Antibody Fv substitutions against a Roseovarius DUF1330 domain-containing protein

Target, the DUF1330 domain-containing protein from Roseovarius: MGARAPHTASQPHQRLKKEVSMSTVMLSQITVKDPEKFQDYLGKSKSVAGRYGAELLYAGQVQDVLHGTPVAHRMIVMVRFPDRAALRGWFDDPEYKAIVPLREAASDQVLVAYSDAS

Starting Fv, heavy (HC) and light (LC) variable domains, each numbered sequentially: VH: EVQLVESGGGLVKPGGSLRLSCAASGFDFNKYAMSWVRQTPEKRLEWVATIKSSGKKKYFPDSVQGRFTISRDNAKNSLYLQMNSLRAEDTAVYYCARKIFIYFEPEDGSWGQGTTVTVSS VL: DIVMTQTPLSLSVTPGQPASISCKSSQSVQNDLGMNLLNWYLQKPGQSPQLLIYLASNRASGVPDRFSGSGSGTDFTLKISRVEAEDVGVYYCLQDLNYPLTFGGGTKVEIK

This is the structural model for those sequences.
Amino acid sequence: MGARAPHTASQPHQRLKKEVSMSTVMLSQITVKDPEKFQDYLGKSKSVAGRYGAELLYAGQVQDVLHGTPVAHRMIVMVRFPDRAALRGWFDDPEYKAIVPLREAASDQVLVAYSDAS
Amino acid sequence: EVQLVESGGGLVKPGGSLRLSCAASGFDFNKYAMSWVRQTPEKRLEWVATIKSSGKKKYFPDSVQGRFTISRDNAKNSLYLQMNSLRAEDTAVYYCARKIFIYFEPEDGSWGQGTTVTVSS
Amino acid sequence: DIVMTQTPLSLSVTPGQPASISCKSSQSVQNDLGMNLLNWYLQKPGQSPQLLIYLASNRASGVPDRFSGSGSGTDFTLKISRVEAEDVGVYYCLQDLNYPLTFGGGTKVEIK
Repeated sequence: MGARAPHTASQPHQRLKKEVSMSTVMLSQITVKDPEKFQDYLGKSKSVAGRYGAELLYAGQVQDVLHGTPVAHRMIVMVRFPDRAALRGWFDDPEYKAIVPLREAASDQVLVAYSDAS
Repeated sequence: EVQLVESGGGLVKPGGSLRLSCAASGFDFNKYAMSWVRQTPEKRLEWVATIKSSGKKKYFPDSVQGRFTISRDNAKNSLYLQMNSLRAEDTAVYYCARKIFIYFEPEDGSWGQGTTVTVSS
Repeated sequence: DIVMTQTPLSLSVTPGQPASISCKSSQSVQNDLGMNLLNWYLQKPGQSPQLLIYLASNRASGVPDRFSGSGSGTDFTLKISRVEAEDVGVYYCLQDLNYPLTFGGGTKVEIK
């Protein structure tokens, strides 16, 4: 399902006008402690994140270590937001803040925001 | 190592009641939602009830809503199904099943061996 | 309610030959993470149902690799690459996304 970016030199002026917005990817690295609470957290978090244009890119677990030291958390979730302001809006939303105790009871997570590579 | 053992089945007349029990071992019962599933004489599988790990949230299909009650005792690792106002169509083998949670290790998906309920006049 | 339609109703298979069973849902069975909450069970003669496949494609513990699941959304397939005598029984799919939880009608697999 991965789309290739069109990096040809065609139409640079159009790219300047339409590609102003930068997407932001949040990676959550997750150890689940309580699966029922985690399922509840996911539903509630998705409801809030949807208002900020969030799009799930991938969710999965470590199966094989191909090289190097394995990460501590076995599960990842990758979410794209339209821009950094949308991600920060979601994370600081009072409705999301109200879910944080559930997140912490259900799991141990590291949430990191990444910019597009340029 | 997961074990689920159902008991309490038997022959009952229409309108009667039965209480089924399921003894669980070999896993952390307190962390899992539990379900009852029944198999009719025609070999159809039908979901009957689910109870969340805390015991507070319970779900039923329309066919048994208001007649069946599900409960659990987490201290005793036990699951129960109280069946009231029984009808002939409730005749089935009743299985206790642990809900599969995709975030734990791969599962063997254990169901119990079942207990038979026959509703007949 | 999500209706699960399972085909065929029965299969008679020469030992060592492949088998394929279809399960179609009336609505998507994907959760909020895009995971398909679709399980396959086998009930061998005289036994309770046992899990073969969860999340549409993951083999349960102890399940031989001749069993594979595939599909997404509403269309799912269980394949047995080489049917053995121990594979006889009735196969069921289950959606575990929404209440009421619903099963397919079953597919009986026999050796001929």

All structures and effects here came from a predictive model rather than measurement, and real binding may differ.

Step 1 combined HC Ser53Gly in CDR-H2 with LC Asp32Ser in CDR-L1. Ser53 had hydrogen-bonded to target Glu36, and Asp32 had formed a salt bridge with target Lys46. Predicted binding was essentially unchanged, so the starting design remained the template, the best design so far. The pose shifted: Gly53 had no stable contact, Ser32 still lay against Lys46, and HC Glu105 reached target Arg74. The lost polar bonds were apparently dispensable or offset by the shift.

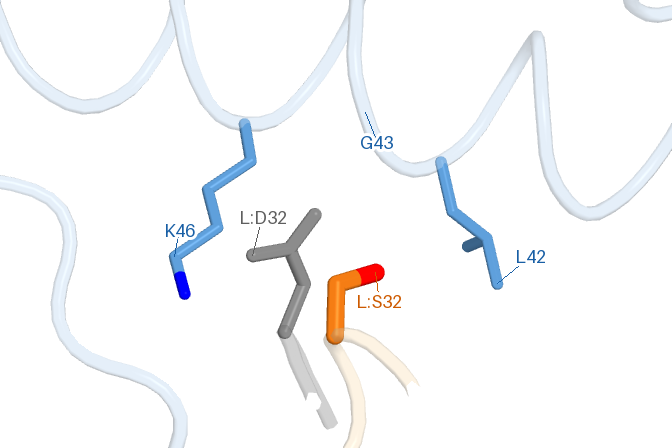
LC Asp32Ser near target Leu42, Gly43 and Lys46, with the old side chain gray, the new one orange and target residues blue. Dashes in these pictures mark polar contacts in a single prediction; a bond that most other predictions lack is treated as absent in the text.

Step 2 was LC Met35Phe, in CDR-L1, where the methionine had rested on target Ala59. This was predicted to strengthen binding, and the variant became the template. Phe35 covered target Ala59, Gly60 and Met75, while HC Tyr103 gained packing against target Gln39. A flat, rigid ring probably suited this nonpolar stretch of strand better than a flexible chain.

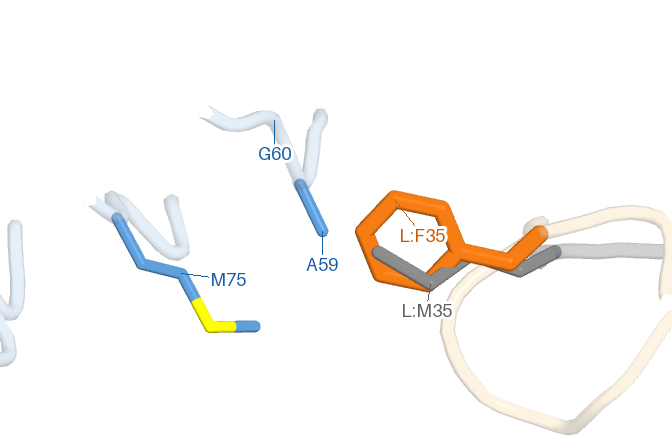
LC Met35Phe with target Ala59, Gly60 and Met75.

Step 3 paired HC Ile102Asp in CDR-H3 with LC Leu37Val in CDR-L1. The Ile102 backbone had hydrogen-bonded to target Gln61, while Leu37 had no regular partner. The prediction showed no real change in binding, and the template stood. Neither new residue held a contact, and HC Tyr103 slipped off target Val32. The bond to Gln61 seemed to contribute little.

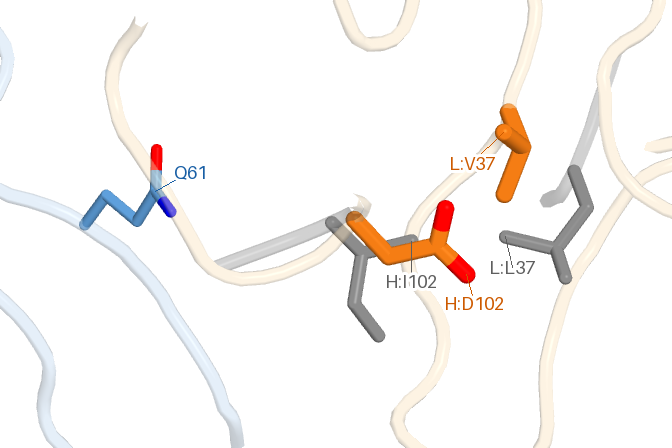
HC Ile102Asp and LC Leu37Val with target Gln61.

Step 4 introduced HC Ala33Arg in CDR-H1 and LC Leu33Arg in CDR-L1. The alanine had only grazed target Glu36, whereas the leucine had nestled among target Leu42, Leu56, Ala59 and Val77. The pair was predicted to weaken binding severely and was discarded. No reliable pose emerged, so there were no new contacts to read. Forcing a charge into the leucine's hydrophobic site was a plausible cause, though neither arginine was tested alone.

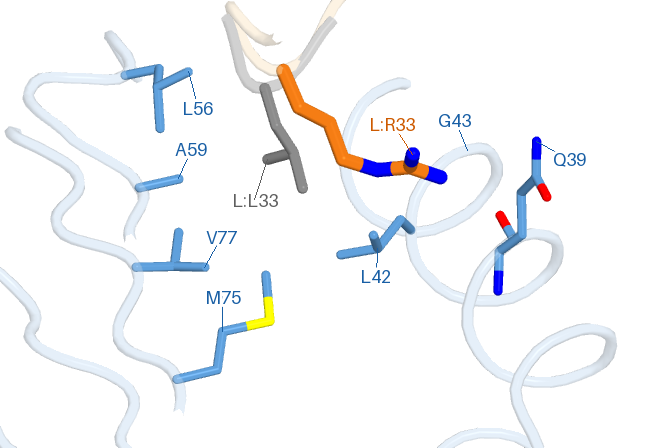
LC Leu33Arg, laid onto the template's pose, near target Leu42, Leu56, Ala59 and Val77.

In step 5, HC Phe101Pro replaced a CDR-H3 ring that had leaned on target Pro35 and Glu36. Binding was predicted to stay about level, and the template was kept. Pro101 touched only Pro35, and HC Phe104 lost contact with target Val32. The aromatic ring at 101 appeared unnecessary.

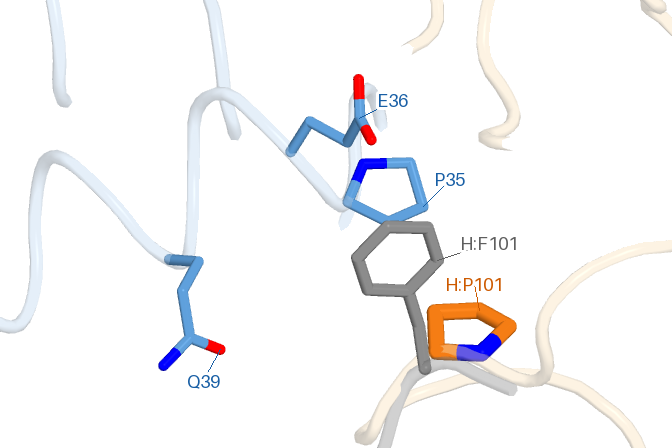
HC Phe101Pro with target Pro35, Glu36 and Gln39.

Step 6 made HC Ala33Tyr and, in CDR-H3, HC Phe104Glu. Ala33 had been just within reach of target Glu36, and Phe104 had lain against target Val32. Together they were predicted to strengthen binding, and both entered the template. Tyr33 hydrogen-bonded to target Asp34 and Glu36 and rested against the latter, while Glu104 only brushed target Arg74. HC Phe101 lost its contact with Glu36, and HC Tyr103 its packing with target Gln39. Tyrosine's reach and hydroxyl plausibly suited the acidic pair, but the gain could not be assigned to one substitution.

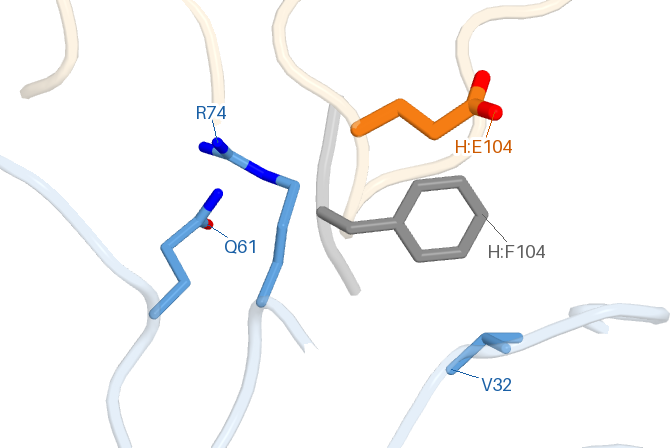
HC Phe104Glu with target Val32, Gln61 and Arg74.

Step 7 was HC Phe101Val, at a position now touching only target Pro35. The model predicted neither stronger nor weaker binding, leaving the template as it was. Val101 made no lasting contact, and LC Phe35 extended to target Gln61. Again, the ring at 101 seemed to add little.

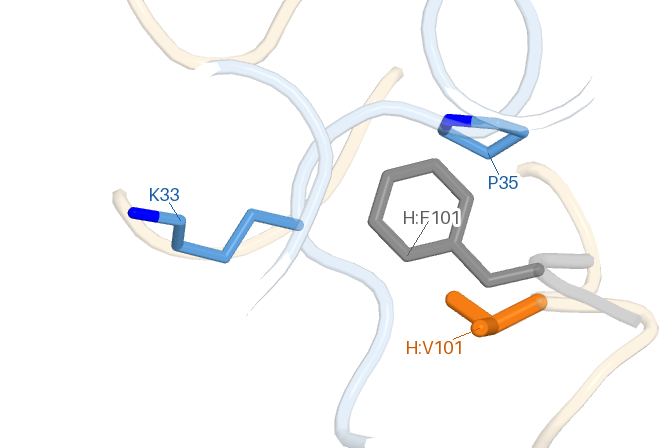
HC Phe101Val with target Lys33 and Pro35.

Step 8, HC Phe101Tyr, added a hydroxyl to that same ring beside target Pro35. Binding was predicted to weaken, and the substitution was dropped. Tyr101 still met Pro35, so the contacts did not explain the loss.

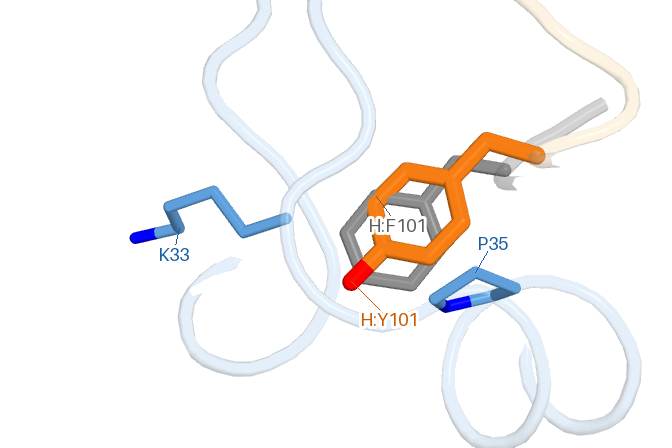
HC Phe101Tyr with target Lys33 and Pro35.

Step 9 tested LC Gly34Arg in CDR-L1, where the glycine had made no consistent contact. The arginine was predicted to strengthen binding and was carried forward. It lay along target Leu56 and hydrogen-bonded to that residue's backbone. Elsewhere, HC Tyr59 gained a hydrogen bond to target Glu36, and HC Tyr103 settled against target Pro35. Arginine probably helped by spanning the gap, offering an aliphatic stem for the leucine and a donor for its carbonyl.

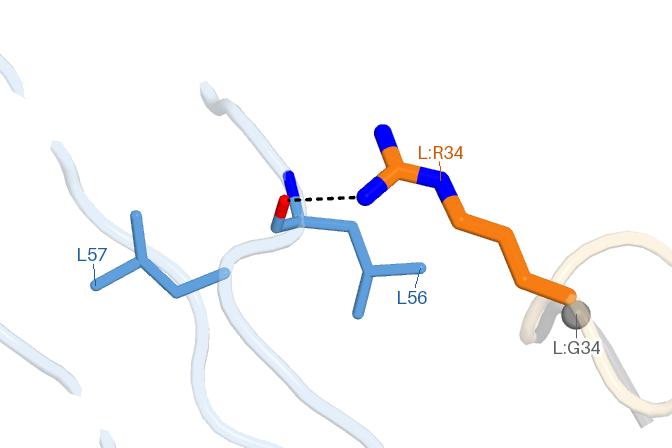
LC Gly34Arg with target Leu56 and Leu57.

Step 10 was HC Tyr103Arg, in CDR-H3. The tyrosine had sat among target Val32, Pro35, Phe38 and Met75, with its backbone hydrogen-bonded to target Gln61. This substitution was predicted to weaken binding and was not kept. Arg103 made only a hydrogen bond to the Val32 backbone. New contacts elsewhere, including a salt bridge from HC Lys52 to target Glu36, evidently did not make up for removing the ring from its hydrophobic site.

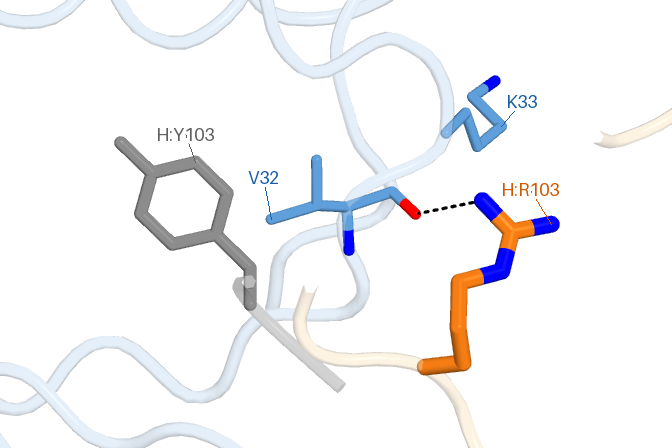
HC Tyr103Arg near target Val32 and Lys33, with the template laid onto the variant's pose.

Step 11, HC Glu104Met, changed a residue that had been skimming target Val32 and Gln61. Predicted binding held steady, and Glu104 stayed. Met104 had only a faint contact with Gln61. HC Tyr103 gained a hydrogen bond to target Gln39 and HC Glu105 met target Arg74, while LC Leu33 left target Met75. In this template, position 104 seemed too peripheral for its charge to matter much.

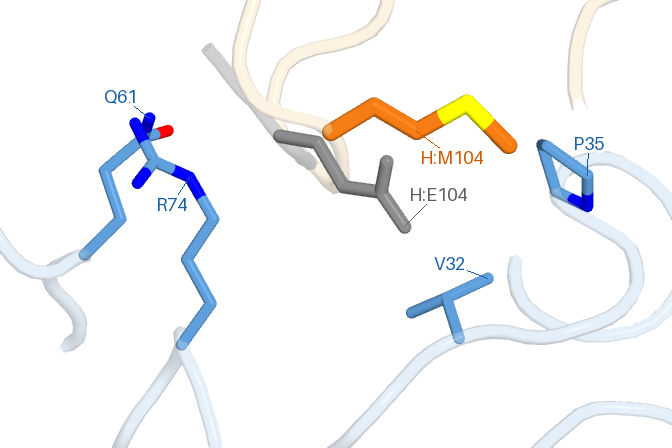
HC Glu104Met with target Val32, Pro35, Gln61 and Arg74.

Step 12 joined HC Lys52Arg in CDR-H2 with HC Phe101Asn. Lys52 had formed a salt bridge with target Asp34, and Phe101 had rested on target Pro35. The combination was predicted to strengthen binding greatly and became the template. Asn101 kept the Pro35 contact and hydrogen-bonded to the backbone of target Val32. Arg52 lost the salt bridge and sat near the like charge of target Lys37. HC Tyr33 gained packing with Asp34 and LC Leu33 with target Leu56, while HC Ile102 lost its bond to target Gln61. The asparagine's backbone bond, unavailable to a nonpolar side chain, was the more obvious explanation, but neither substitution was isolated.

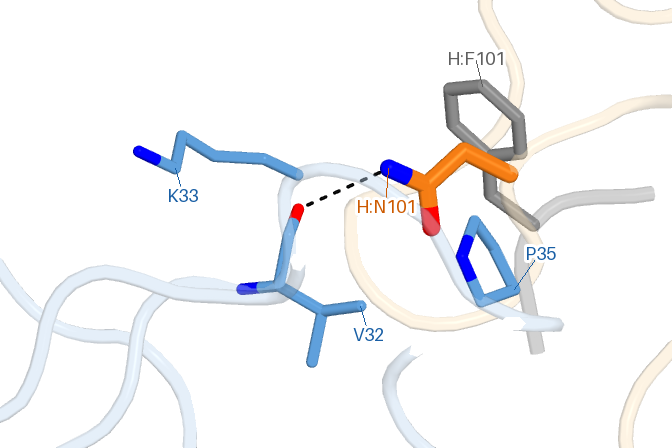
HC Phe101Asn with target Val32, Lys33 and Pro35.

Step 13 combined HC Arg52Tyr with LC Tyr99Val in CDR-L3. Arg52 had been close to target Lys37, and Tyr99 had both lain against and hydrogen-bonded to target Glu36. The model predicted weaker binding, so the template was retained. Neither replacement held a contact. HC Tyr59 also let go of Glu36, and HC Glu105 lost its salt bridge with target Arg74. Losing two tyrosine contacts with Glu36 may have outweighed several new polar bonds, including a salt bridge to it from HC Lys99.

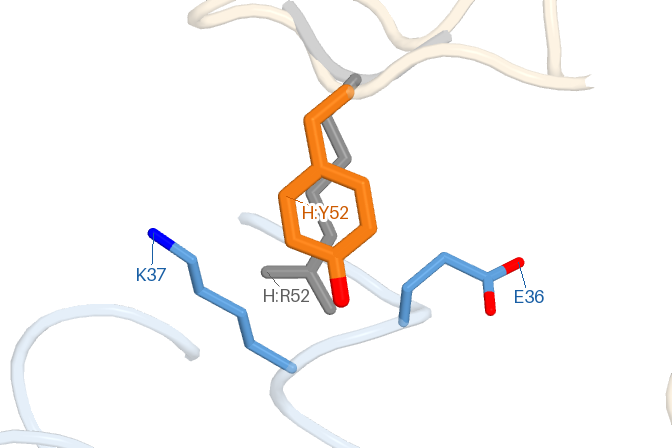
HC Arg52Tyr with target Glu36 and Lys37.

Step 14 brought together HC Tyr103Lys and LC Asp32Glu. Tyr103 had occupied the site formed by target Val32, Pro35, Phe38 and Met75. Asp32 had paired with target Lys46 and hydrogen-bonded to the backbone of target Gly43. Binding was predicted to weaken sharply, and both were rejected. Lys103 kept only the backbone bond to target Gln61, and HC Asn101 and Glu104 lost their bonds to Val32. Glu32 preserved the salt bridge and touched target Leu42 instead of Gly43. Given step 10, the missing ring was the likelier cause.

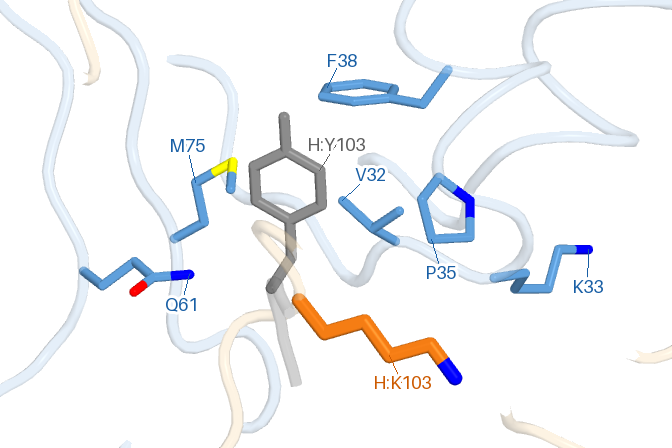
HC Tyr103Lys with target Val32, Pro35, Phe38, Gln61 and Met75.

Step 15 made LC Leu55Ser in CDR-L2 and LC Tyr99Glu. Leu55 had been in marginal contact with target Gln61, while Tyr99 had engaged target Glu36. These were predicted to weaken binding substantially and were set aside. Neither new residue stayed in touch with the target. HC Tyr59 lost its packing with Glu36, and HC Glu104 came away from target Thr31 and Val32. Replacing a donor to Glu36 with a like charge probably hurt, though the serine may have contributed.

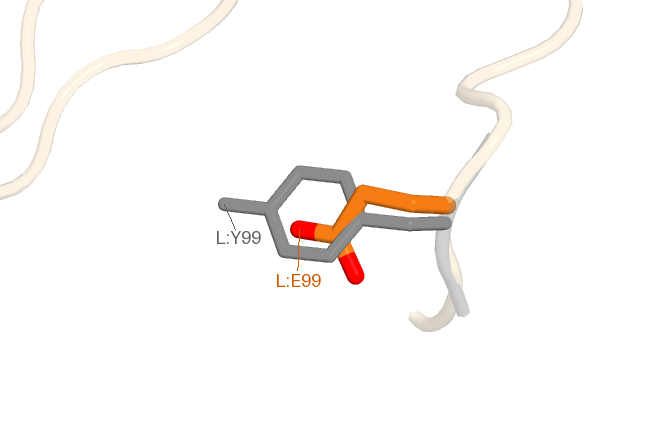
LC Tyr99Glu, with the template laid onto the variant's pose and no target residue near enough to draw.

Step 16 was HC Tyr103Asn alone, exchanging the ring among target Val32, Pro35, Phe38 and Met75 for a small amide. A large weakening of binding was predicted, and Tyr103 stayed. Asn103 hydrogen-bonded to the backbones of target Ile30 and Val32 and touched Thr31, Val32 and Met75, but reached neither Pro35 nor Phe38. HC Asn101 and Glu104 lost contacts too. As with arginine and lysine, polar bonds seemed a poor exchange for aromatic packing.

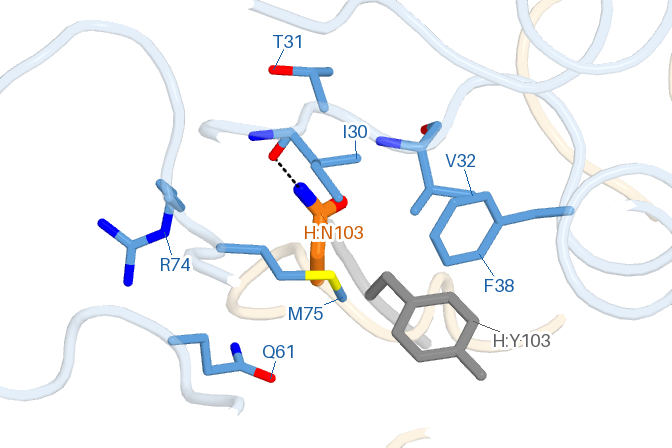
HC Tyr103Asn with target Ile30, Thr31, Val32, Phe38 and Met75.

Step 17 paired the reversion HC Tyr33Ala with HC Glu105Arg in CDR-H3. Tyr33 had lain against target Asp34 and Glu36, hydrogen-bonding to the former, and Glu105 had formed a salt bridge with target Arg74. The pair was predicted to weaken binding and was not adopted. Neither new residue kept a contact, and HC Tyr59 detached from Glu36, although HC Arg52 moved against it. Either the lost tyrosine or the charge reversal near Arg74 could have been responsible.

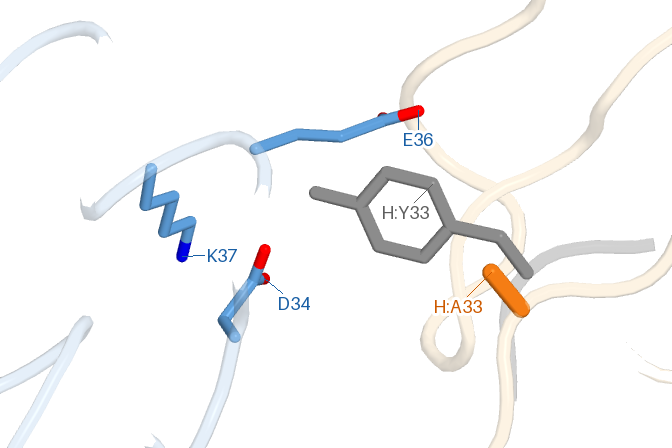
HC Tyr33Ala with target Asp34, Glu36 and Lys37.

The best design overall was the template from step 12, carrying HC Ala33Tyr, Lys52Arg, Phe101Asn and Phe104Glu, with LC Gly34Arg and Met35Phe. It was predicted to bind far more strongly than the starting Fv, through a confidently modelled interface.

Final sequence: VH: EVQLVESGGGLVKPGGSLRLSCAASGFDFNKYYMSWVRQTPEKRLEWVATIRSSGKKKYFPDSVQGRFTISRDNAKNSLYLQMNSLRAEDTAVYYCARKINIYEEPEDGSWGQGTTVTVSS VL: DIVMTQTPLSLSVTPGQPASISCKSSQSVQNDLRFNLLNWYLQKPGQSPQLLIYLASNRASGVPDRFSGSGSGTDFTLKISRVEAEDVGVYYCLQDLNYPLTFGGGTKVEIK

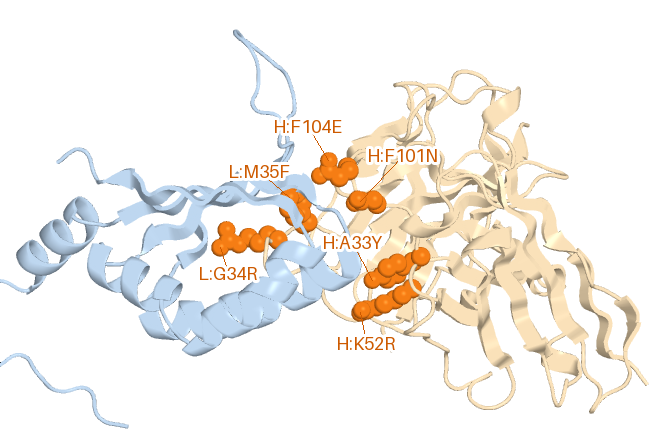
The whole final complex, target pale blue and binder pale orange, with side chains that differ from the start as orange spheres.

The predictions favored a nonpolar core on this target. Single substitutions gave the clearest support for tyrosine at HC 103 against target Val32, Pro35, Phe38 and Met75, phenylalanine at LC 35 over target Ala59, Gly60 and Met75, and arginine at LC 34 reaching target Leu56. Between them, LC Leu33 filled the hydrophobic patch around target Leu42 and Val77.

Around that core, the predictions favored tyrosines at HC 33 and LC 99, alongside the unvaried HC Tyr59, to engage target Asp34 and Glu36. They also favored HC Asn101, bonded to the target Val32 backbone, together with HC Arg52. These preferences rested on paired substitutions and were less certain. Acidic residues at HC 105 and LC 32 complemented target Arg74 and Lys46, though the latter salt bridge looked dispensable early on. HC 102 and 104 tolerated change when tested.

The predictions argued against charged or small polar residues at HC 103 and tyrosine at HC 101. More tentatively, they disfavored a charge at LC 33, an acid at LC 99, a base at HC 105, and removing the tyrosines around target Glu36.